# Mutational analysis of a nanobody designed against thiamine-phosphate pyrophosphorylase

The target is thiamine-phosphate pyrophosphorylase from Actinomycetes.

Target sequence: MLELTCAVAEAVHAARPATRVLVDDRPDVAWAARSRGAAVHGVHLGQDDLPVADARALLGPEAIVGLTTGTPELVRAAEAQRDLLDYIGAGPYRRTPTKESGREPLGVDGYPELVAATALPIVAIGDVTCADAAALAGTGVAGVALVRAVMEAEDPGAVVREVLAGFGALPSRFPYFPVIVKYPRDDRSEKS

Starting nanobody, numbered sequentially along the chain: QVQLVESGGGLVQAGGSLRLSCAASGYTSSIQVMGWFRQAPGKEREGVAAMVVSTGYALYADSVKGRFTISRDKGKNTVYLQMDSLKPEDTATYYCAARSPDNETHDYDHWGQGTQVTVSS

A model of the two together, with the target as the first chain:
């Protein structure tokens, strides 16, 4: 895990230094990578992961810390911690069979209420495609999470450029590009 | 103005145990995180364990999980590293480090002088 994380961070930095690399679910891996000087910029946490305050303290003020939400109640809870967070994820956008599955999909229409409940930037998650990005940009979300679309593309760079063009028509309120890179994971650990 | 004083290093046989101590003095109210790092000859320095001082929450490198425990003495600004089931690959100079909340990077702003741990086969 650590060696792969450092290798990915190095490759991303060499290709585009402005891209931020976040580690999903593993603040210990992010901490170890940053301790070695790797260009790992932070973590994205689930509700059952390390508490946000502890992750912030361990990773420092420059780290990007994000948190998964998906309901108005969870978004309001995240707003109460907004000084410790850089963004939140909200999903699922589309019905998916994930460990977070069982929630009603938000669709395009589900996001304006969540955006209104917080000053935090919201990233739409849960089977978002390139085609969805422009509609979602109009809801007030700050970005989208694309895992399948990027991992399956013949030209991942073209997919990313298309998404950024959709958001590039709106002023960015996040000081970093709103692209979240997640590592592919073997589903065995989630289903064992 | 924070001083870190390490102790407890030495020579130990594989399978043995050792406890390192790190006493912090000076403006210790500014310390948010205490950590242990190590560096073996010819290798880069690596993080071993870290603790949020206020909450006691700890994390560990995968290579030491289940064998090492970071802890603190309430009422003193002393942090310990209990090292059990030691292996020859744990041989390194171990450093205590601290980070203040005002540090704007992931770098630790205070470091001890290091203490040698040697694990013989």

All structures and effects described here come from computational prediction, not measurement, and real binding may differ.

## 1. R99->L

Carrying R99->L, the binder probably binds more weakly than its parent, the starting design. In the parent, CDR3 residue R99 hydrogen-bonds to the backbone of target A57 and L58, near the end of a helix. Leucine has no side-chain donor to replace these bonds, which may explain why the mutant cannot be placed reliably on the target.

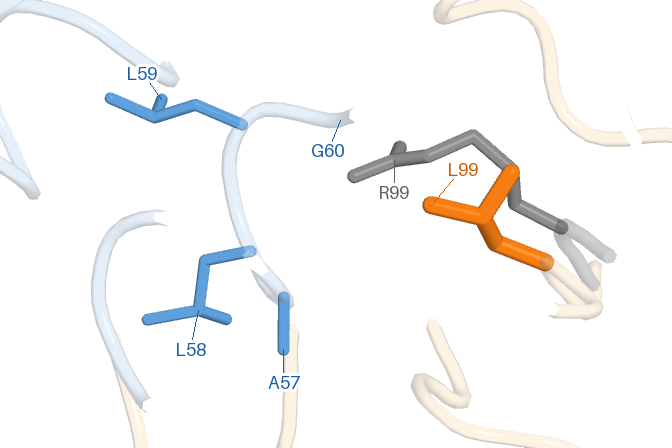
R99->L beside target A57, L58, L59 and G60, with the old side chain in gray, the new one in orange and target residues in blue. These views use one predicted model apiece and draw its polar contacts as dashes; the text follows the consensus of the predictions, so the two can differ.

## 2. L59->M/R99->Q/Y108->F

Predicted binding of L59->M/R99->Q/Y108->F versus the parent: much weaker. Binder L59, in CDR2, rests against target D28, W31 and L58, while Y108, in CDR3, hydrogen-bonds to W31. Phenylalanine lacks the tyrosine hydroxyl, glutamine shortens and neutralizes position 99, and methionine reshapes the packing. No dependable complex emerges, and the three effects cannot be separated.

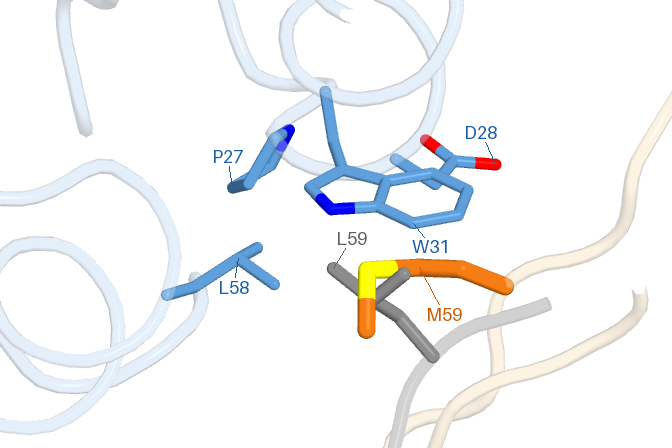
L59->M with target P27, D28, W31 and L58.

## 3. Y57->T/L59->Y/Y108->W

For binding to the target, Y57->T/L59->Y/Y108->W is predicted to be very harmful. The parent's CDR2 residue Y57 lies against target L50 and L58, and threonine offers much less surface. The other two mutations enlarge side chains that meet target W31, possibly crowding it. The binding mode is left uncertain.

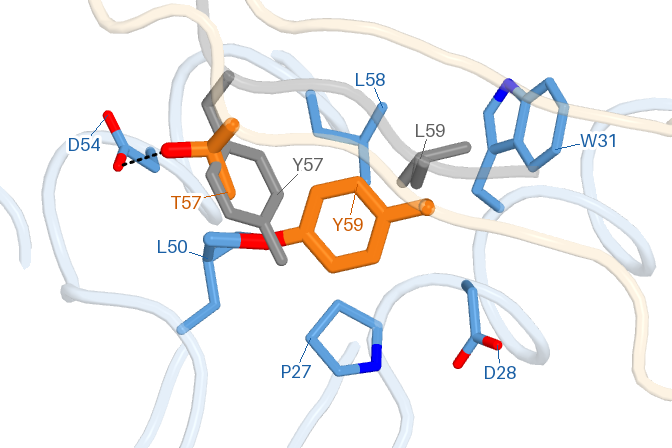
L59->Y and Y57->T with target D28, W31, L50 and L58.

## 4. A50->P

If A50->P is tested, it should come out ahead of the parent. In CDR2, alanine contacts only target W31, whereas proline also reaches target L58, suggesting a fuller fit against this hydrophobic pair. Binder Y57 exchanges target L58 for P51, binder L59 gains target P27, and the backbone of CDR3 residue H106 forms a hydrogen bond to target E62. This variant becomes the parent.

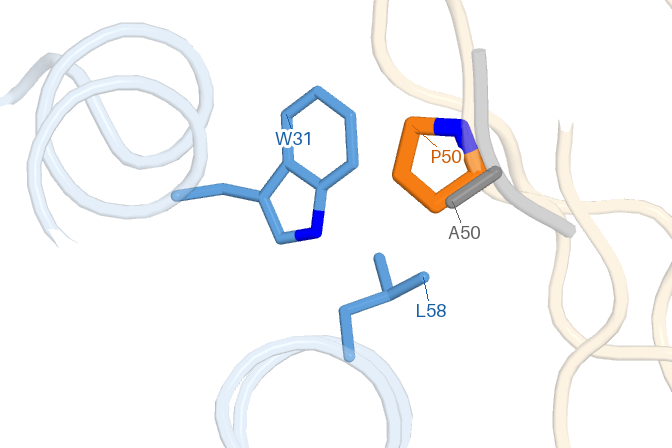
A50->P with target W31 and L58.

## 5. V33->Y/L59->F/N103->D

With V33->Y/L59->F/N103->D, the binder is expected to be far weaker than the parent. CDR1 residue V33 sits against target A57 and L58, and binder L59 against target P27, D28, W31 and L58. Aromatic rings may be too bulky at either site, although the mutant yields no reliable structure to confirm this. Binder N103 only grazes target P61.

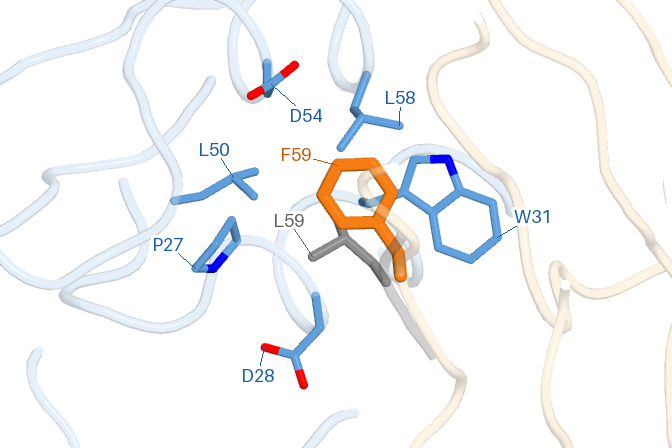
L59->F, overlaid on the parent's pose, with target P27, D28, W31 and L58.

## 6. R99->N

R99->N versus the parent: much weaker in the prediction. Arginine hydrogen-bonds to the backbone of target A57, which asparagine hardly contacts. Binder L59 also loses target P27, and binder H106 loses its hydrogen bonds to target E62 and the R34 backbone. Together with round 1, this suggests that position 99 needs the reach and hydrogen-bond donors of arginine, and that polarity alone is insufficient.

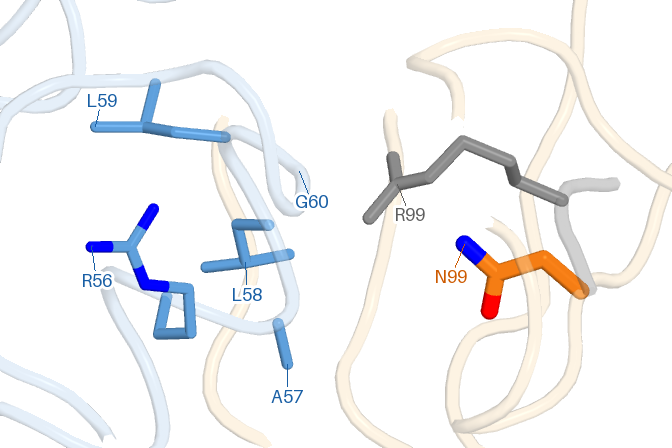
R99->N with target A57, L58, L59 and G60.

## 7. Q32->K/V52->Y/L59->T

The modelled effect of Q32->K/V52->Y/L59->T on binding is strongly detrimental. CDR1 residue Q32 contacts target A57, and CDR2 residue V52 lies against the same helix at D54, A57 and L58. Tyrosine may overfill position 52, threonine shrinks the hydrophobic side chain at binder position 59, and lysine adds a charge. No convincing complex is obtained, so the cause remains unresolved.

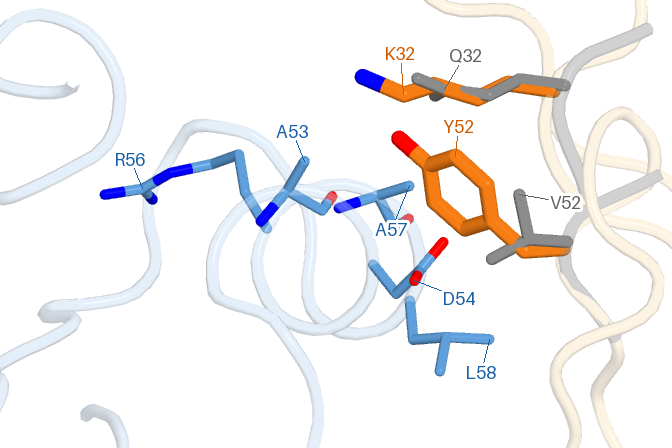
V52->Y and Q32->K, overlaid on the parent's pose, with target D54, A57 and L58.

## 8. P50->A/V52->H/Y57->R

In a test, P50->A/V52->H/Y57->R should outperform the parent. Binder H52 keeps valine's packing against target A57 and L58 and adds a hydrogen bond to D54. Binder R57 retains contact with target P51 and D54, though not L50, and brings positive charge near the aspartate. The restored A50 touches only target W31, and framework residue E46 gains contact with target R36. Better pairing with D54 is a plausible explanation, but no mutation is isolated. All three are carried forward.

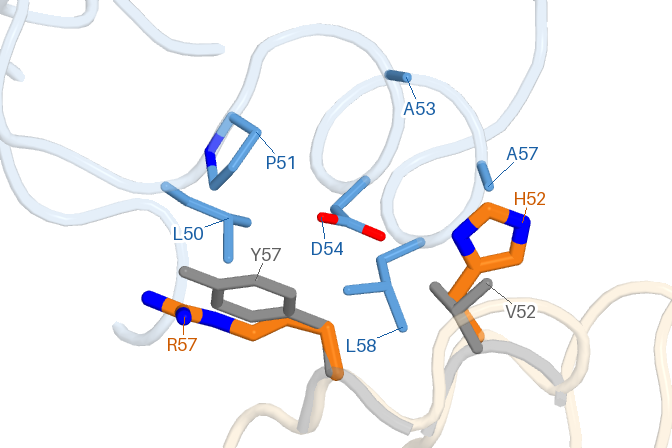
Y57->R and V52->H with target P51, D54, A57 and L58.

## 9. H52->Y

Carrying H52->Y, the binder is probably much weaker than the parent. Histidine combines a hydrogen bond to target D54 with packing against A57 and L58, whereas the tyrosine variant has no well-defined placement. Tyrosine can also donate a hydrogen bond, and the smaller valine is accommodated in earlier designs, so size or geometry is the likely problem.

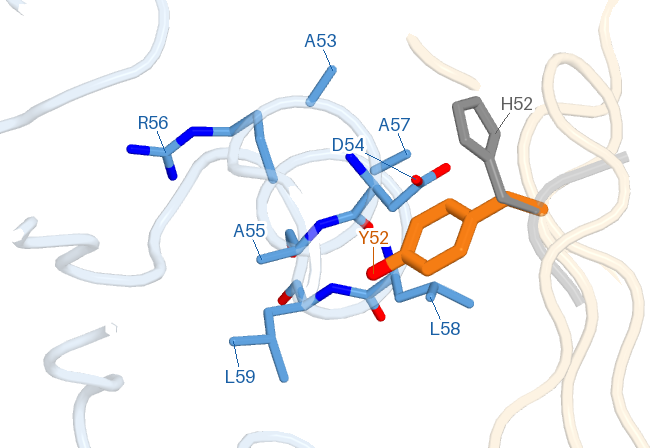
H52->Y, overlaid on the parent's pose, with target D54, A57 and L58.

## 10. Q32->V/A50->F/H106->D

Computed binding of Q32->V/A50->F/H106->D relative to the parent: far weaker. Binder Q32 contacts target A57, A50 faces target W31, and H106 leans on target R34. Phenylalanine may not fit where alanine and proline do, and aspartate could complement R34 but might be repelled by target E62. Without a trustworthy complex, these remain conjectures.

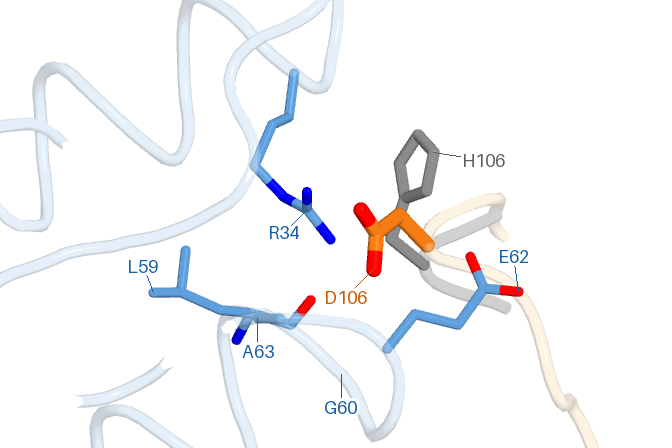
H106->D, overlaid on the parent's pose, with target R34, G60 and E62.

## 11. M34->A/G56->S/N103->S

For binding to the target, M34->A/G56->S/N103->S is predicted to be beneficial. Binder positions 34 (CDR1) and 56 (CDR2) make no consistent target contact before or after, and position 103 still only brushes target P61. Elsewhere, binder H106 gains a hydrogen bond to target R34, while binder E46 loses R36. The mutated residues' contacts do not explain the gain, which may reflect altered loop conformation. This variant becomes the parent.

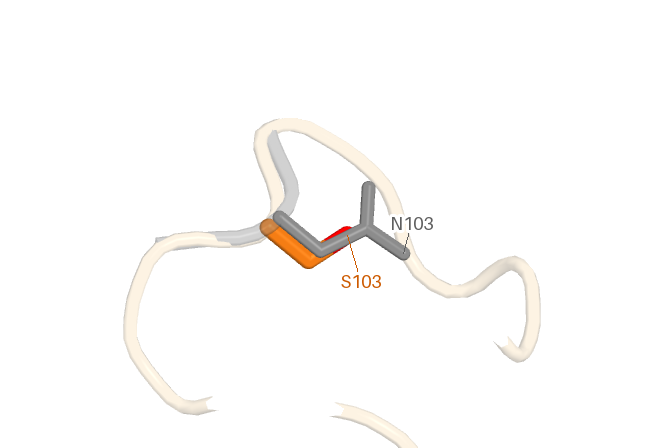
N103->S, with no target residue close enough to be drawn.

## 12. L59->G/E104->D/T105->N

If tested, L59->G/E104->D/T105->N should fall far behind the parent. Glycine removes the binder side chain that packs against target P27, D28, W31 and L58. CDR3 residues E104 and T105 lie only marginally against target P61 and E62. The mutant's position is uncertain, and loss of leucine packing is the likeliest cause, though it is not tested alone.

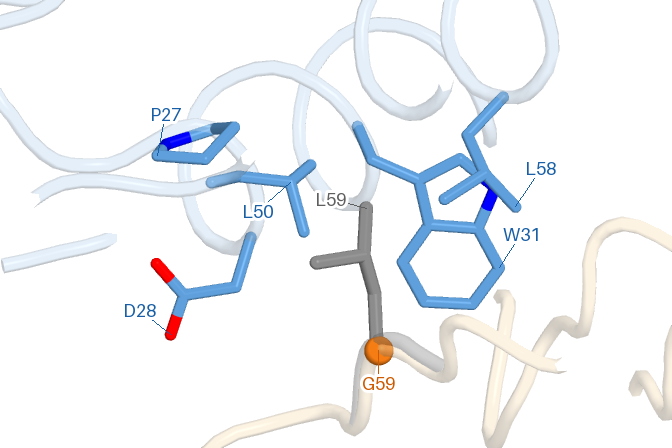
L59->G, overlaid on the parent's pose, with target P27, D28, W31 and L58.

## 13. R57->T/L59->F/Y108->K

With R57->T/L59->F/Y108->K, the binder likely binds much more weakly than the parent. In this parent, R57 spans target L50, P51 and D54, and threonine lacks both its length and its charge. The other mutations place a larger ring and a positive charge where binder L59 and Y108 meet target W31. Any of these could account for the absence of a reliable complex.

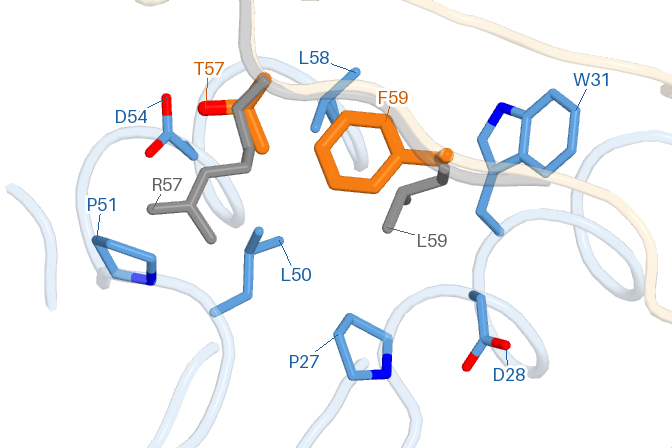
L59->F and R57->T, overlaid on the parent's pose, with target W31, L50, P51, D54 and L58.

## 14. A50->G/R99->Y/T105->A

A50->G/R99->Y/T105->A against the parent: far weaker, as modelled. Glycine removes the methyl group facing target W31, and tyrosine is unlikely to reproduce arginine's bonds to the backbone of target A57 and L58. Binder T105 is peripheral. No clear binding mode results, consistent with rounds 1 and 6, although the change at position 99 is not isolated here.

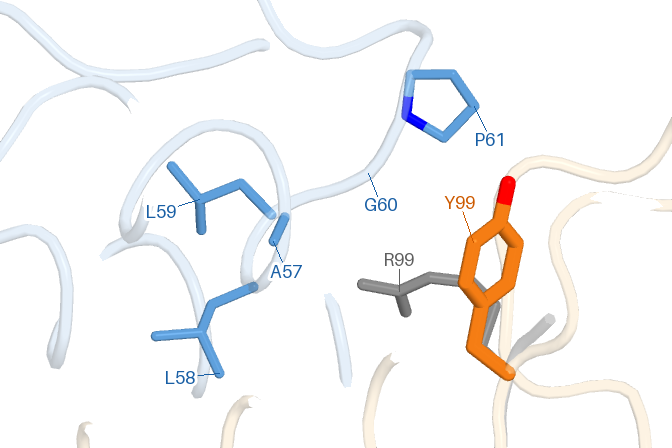
R99->Y, overlaid on the parent's pose, with target A57, L58, L59 and G60.

## 15. H52->V/A58->T/S100->G

For target binding, H52->V/A58->T/S100->G is expected to be harmful. Valine preserves packing against target A57 and L58 but loses the hydrogen bond to D54. Binder positions 58 and 100 have no persistent contacts in either form. Binder R57 gains a salt bridge to target D54 and E46 regains target R36, but binder H106 loses hydrogen bonds to target R34 and E62. The losses appear to outweigh the gains, and the glycine in CDR3 may contribute by loosening that loop.

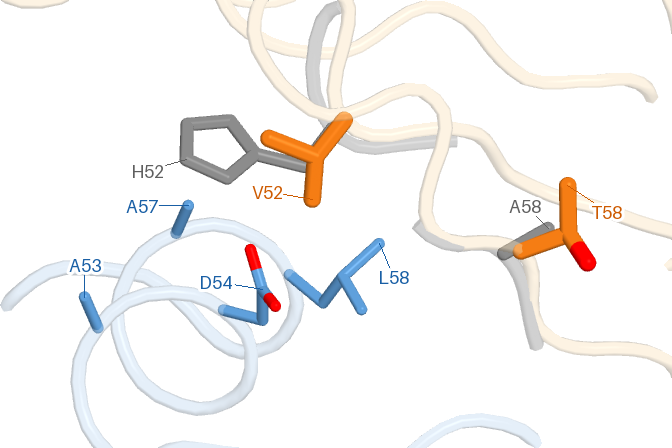
H52->V and A58->T with target A53, D54, A57 and L58.

## 16. L59->Y/E104->T/T105->N

If L59->Y/E104->T/T105->N is tested, it should come out far behind the parent. Tyrosine introduces bulk and a hydroxyl where leucine fits against target P27, D28, W31 and L58, while the CDR3 mutations alter only glancing contacts with target P61 and E62. The mutant cannot be positioned with confidence, possibly because of crowding at binder position 59.

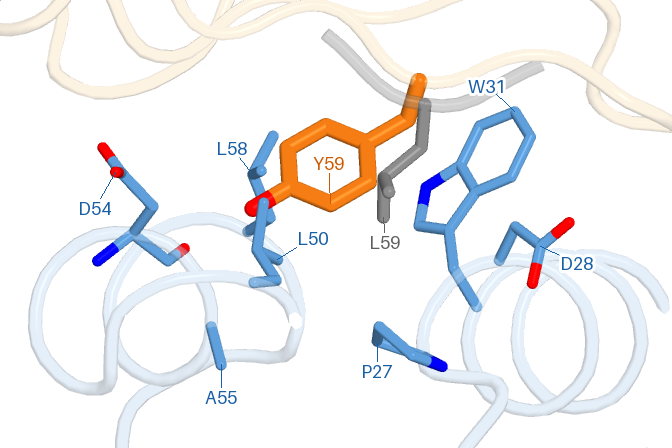
L59->Y, overlaid on the parent's pose, with target P27, D28, W31 and L58.

## Best design and interface requirements

The best design comes from round 11 and differs from the start by M34->A/V52->H/G56->S/Y57->R/N103->S. It is predicted to bind far more strongly than the starting nanobody, and its interface is modelled with confidence.

Final sequence: QVQLVESGGGLVQAGGSLRLSCAASGYTSSIQVAGWFRQAPGKEREGVAAMHVSTSRALYADSVKGRFTISRDKGKNTVYLQMDSLKPEDTATYYCAARSPDSETHDYDHWGQGTQVTVSS

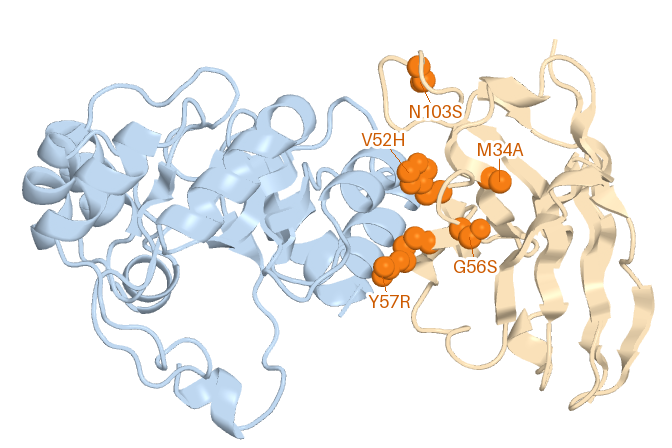
The final complex, with the target in pale blue, the binder in pale orange and side chains that differ from the start as orange spheres.

The predictions favor moderately sized nonpolar side chains against target W31, A57 and L58: valine at binder position 33, alanine or proline at 50, and leucine at 59. Every variant replacing that leucine fares much worse, though always alongside other mutations. The same caveat applies to binder Y108, which hydrogen-bonds to target W31.

Around this patch, the predictions favor well-placed polar groups. Binder R99 reaches the backbone of target A57 and L58, and both of its single replacements weaken predicted binding. Target D54 is met by hydrogen bonds from binder H52 and T55, with R57 alongside, and binder H106 links target R34 and E62. Framework residues D62 and K65 form salt bridges with target R26 and D28, respectively, but each also lies near a like charge, and neither is varied.

The changes to avoid, on these predictions, are replacing binder R99 with a shorter or uncharged residue, introducing tyrosine at position 52 and, less certainly, enlarging or shrinking L59 or adding aromatic bulk at positions 33 and 50.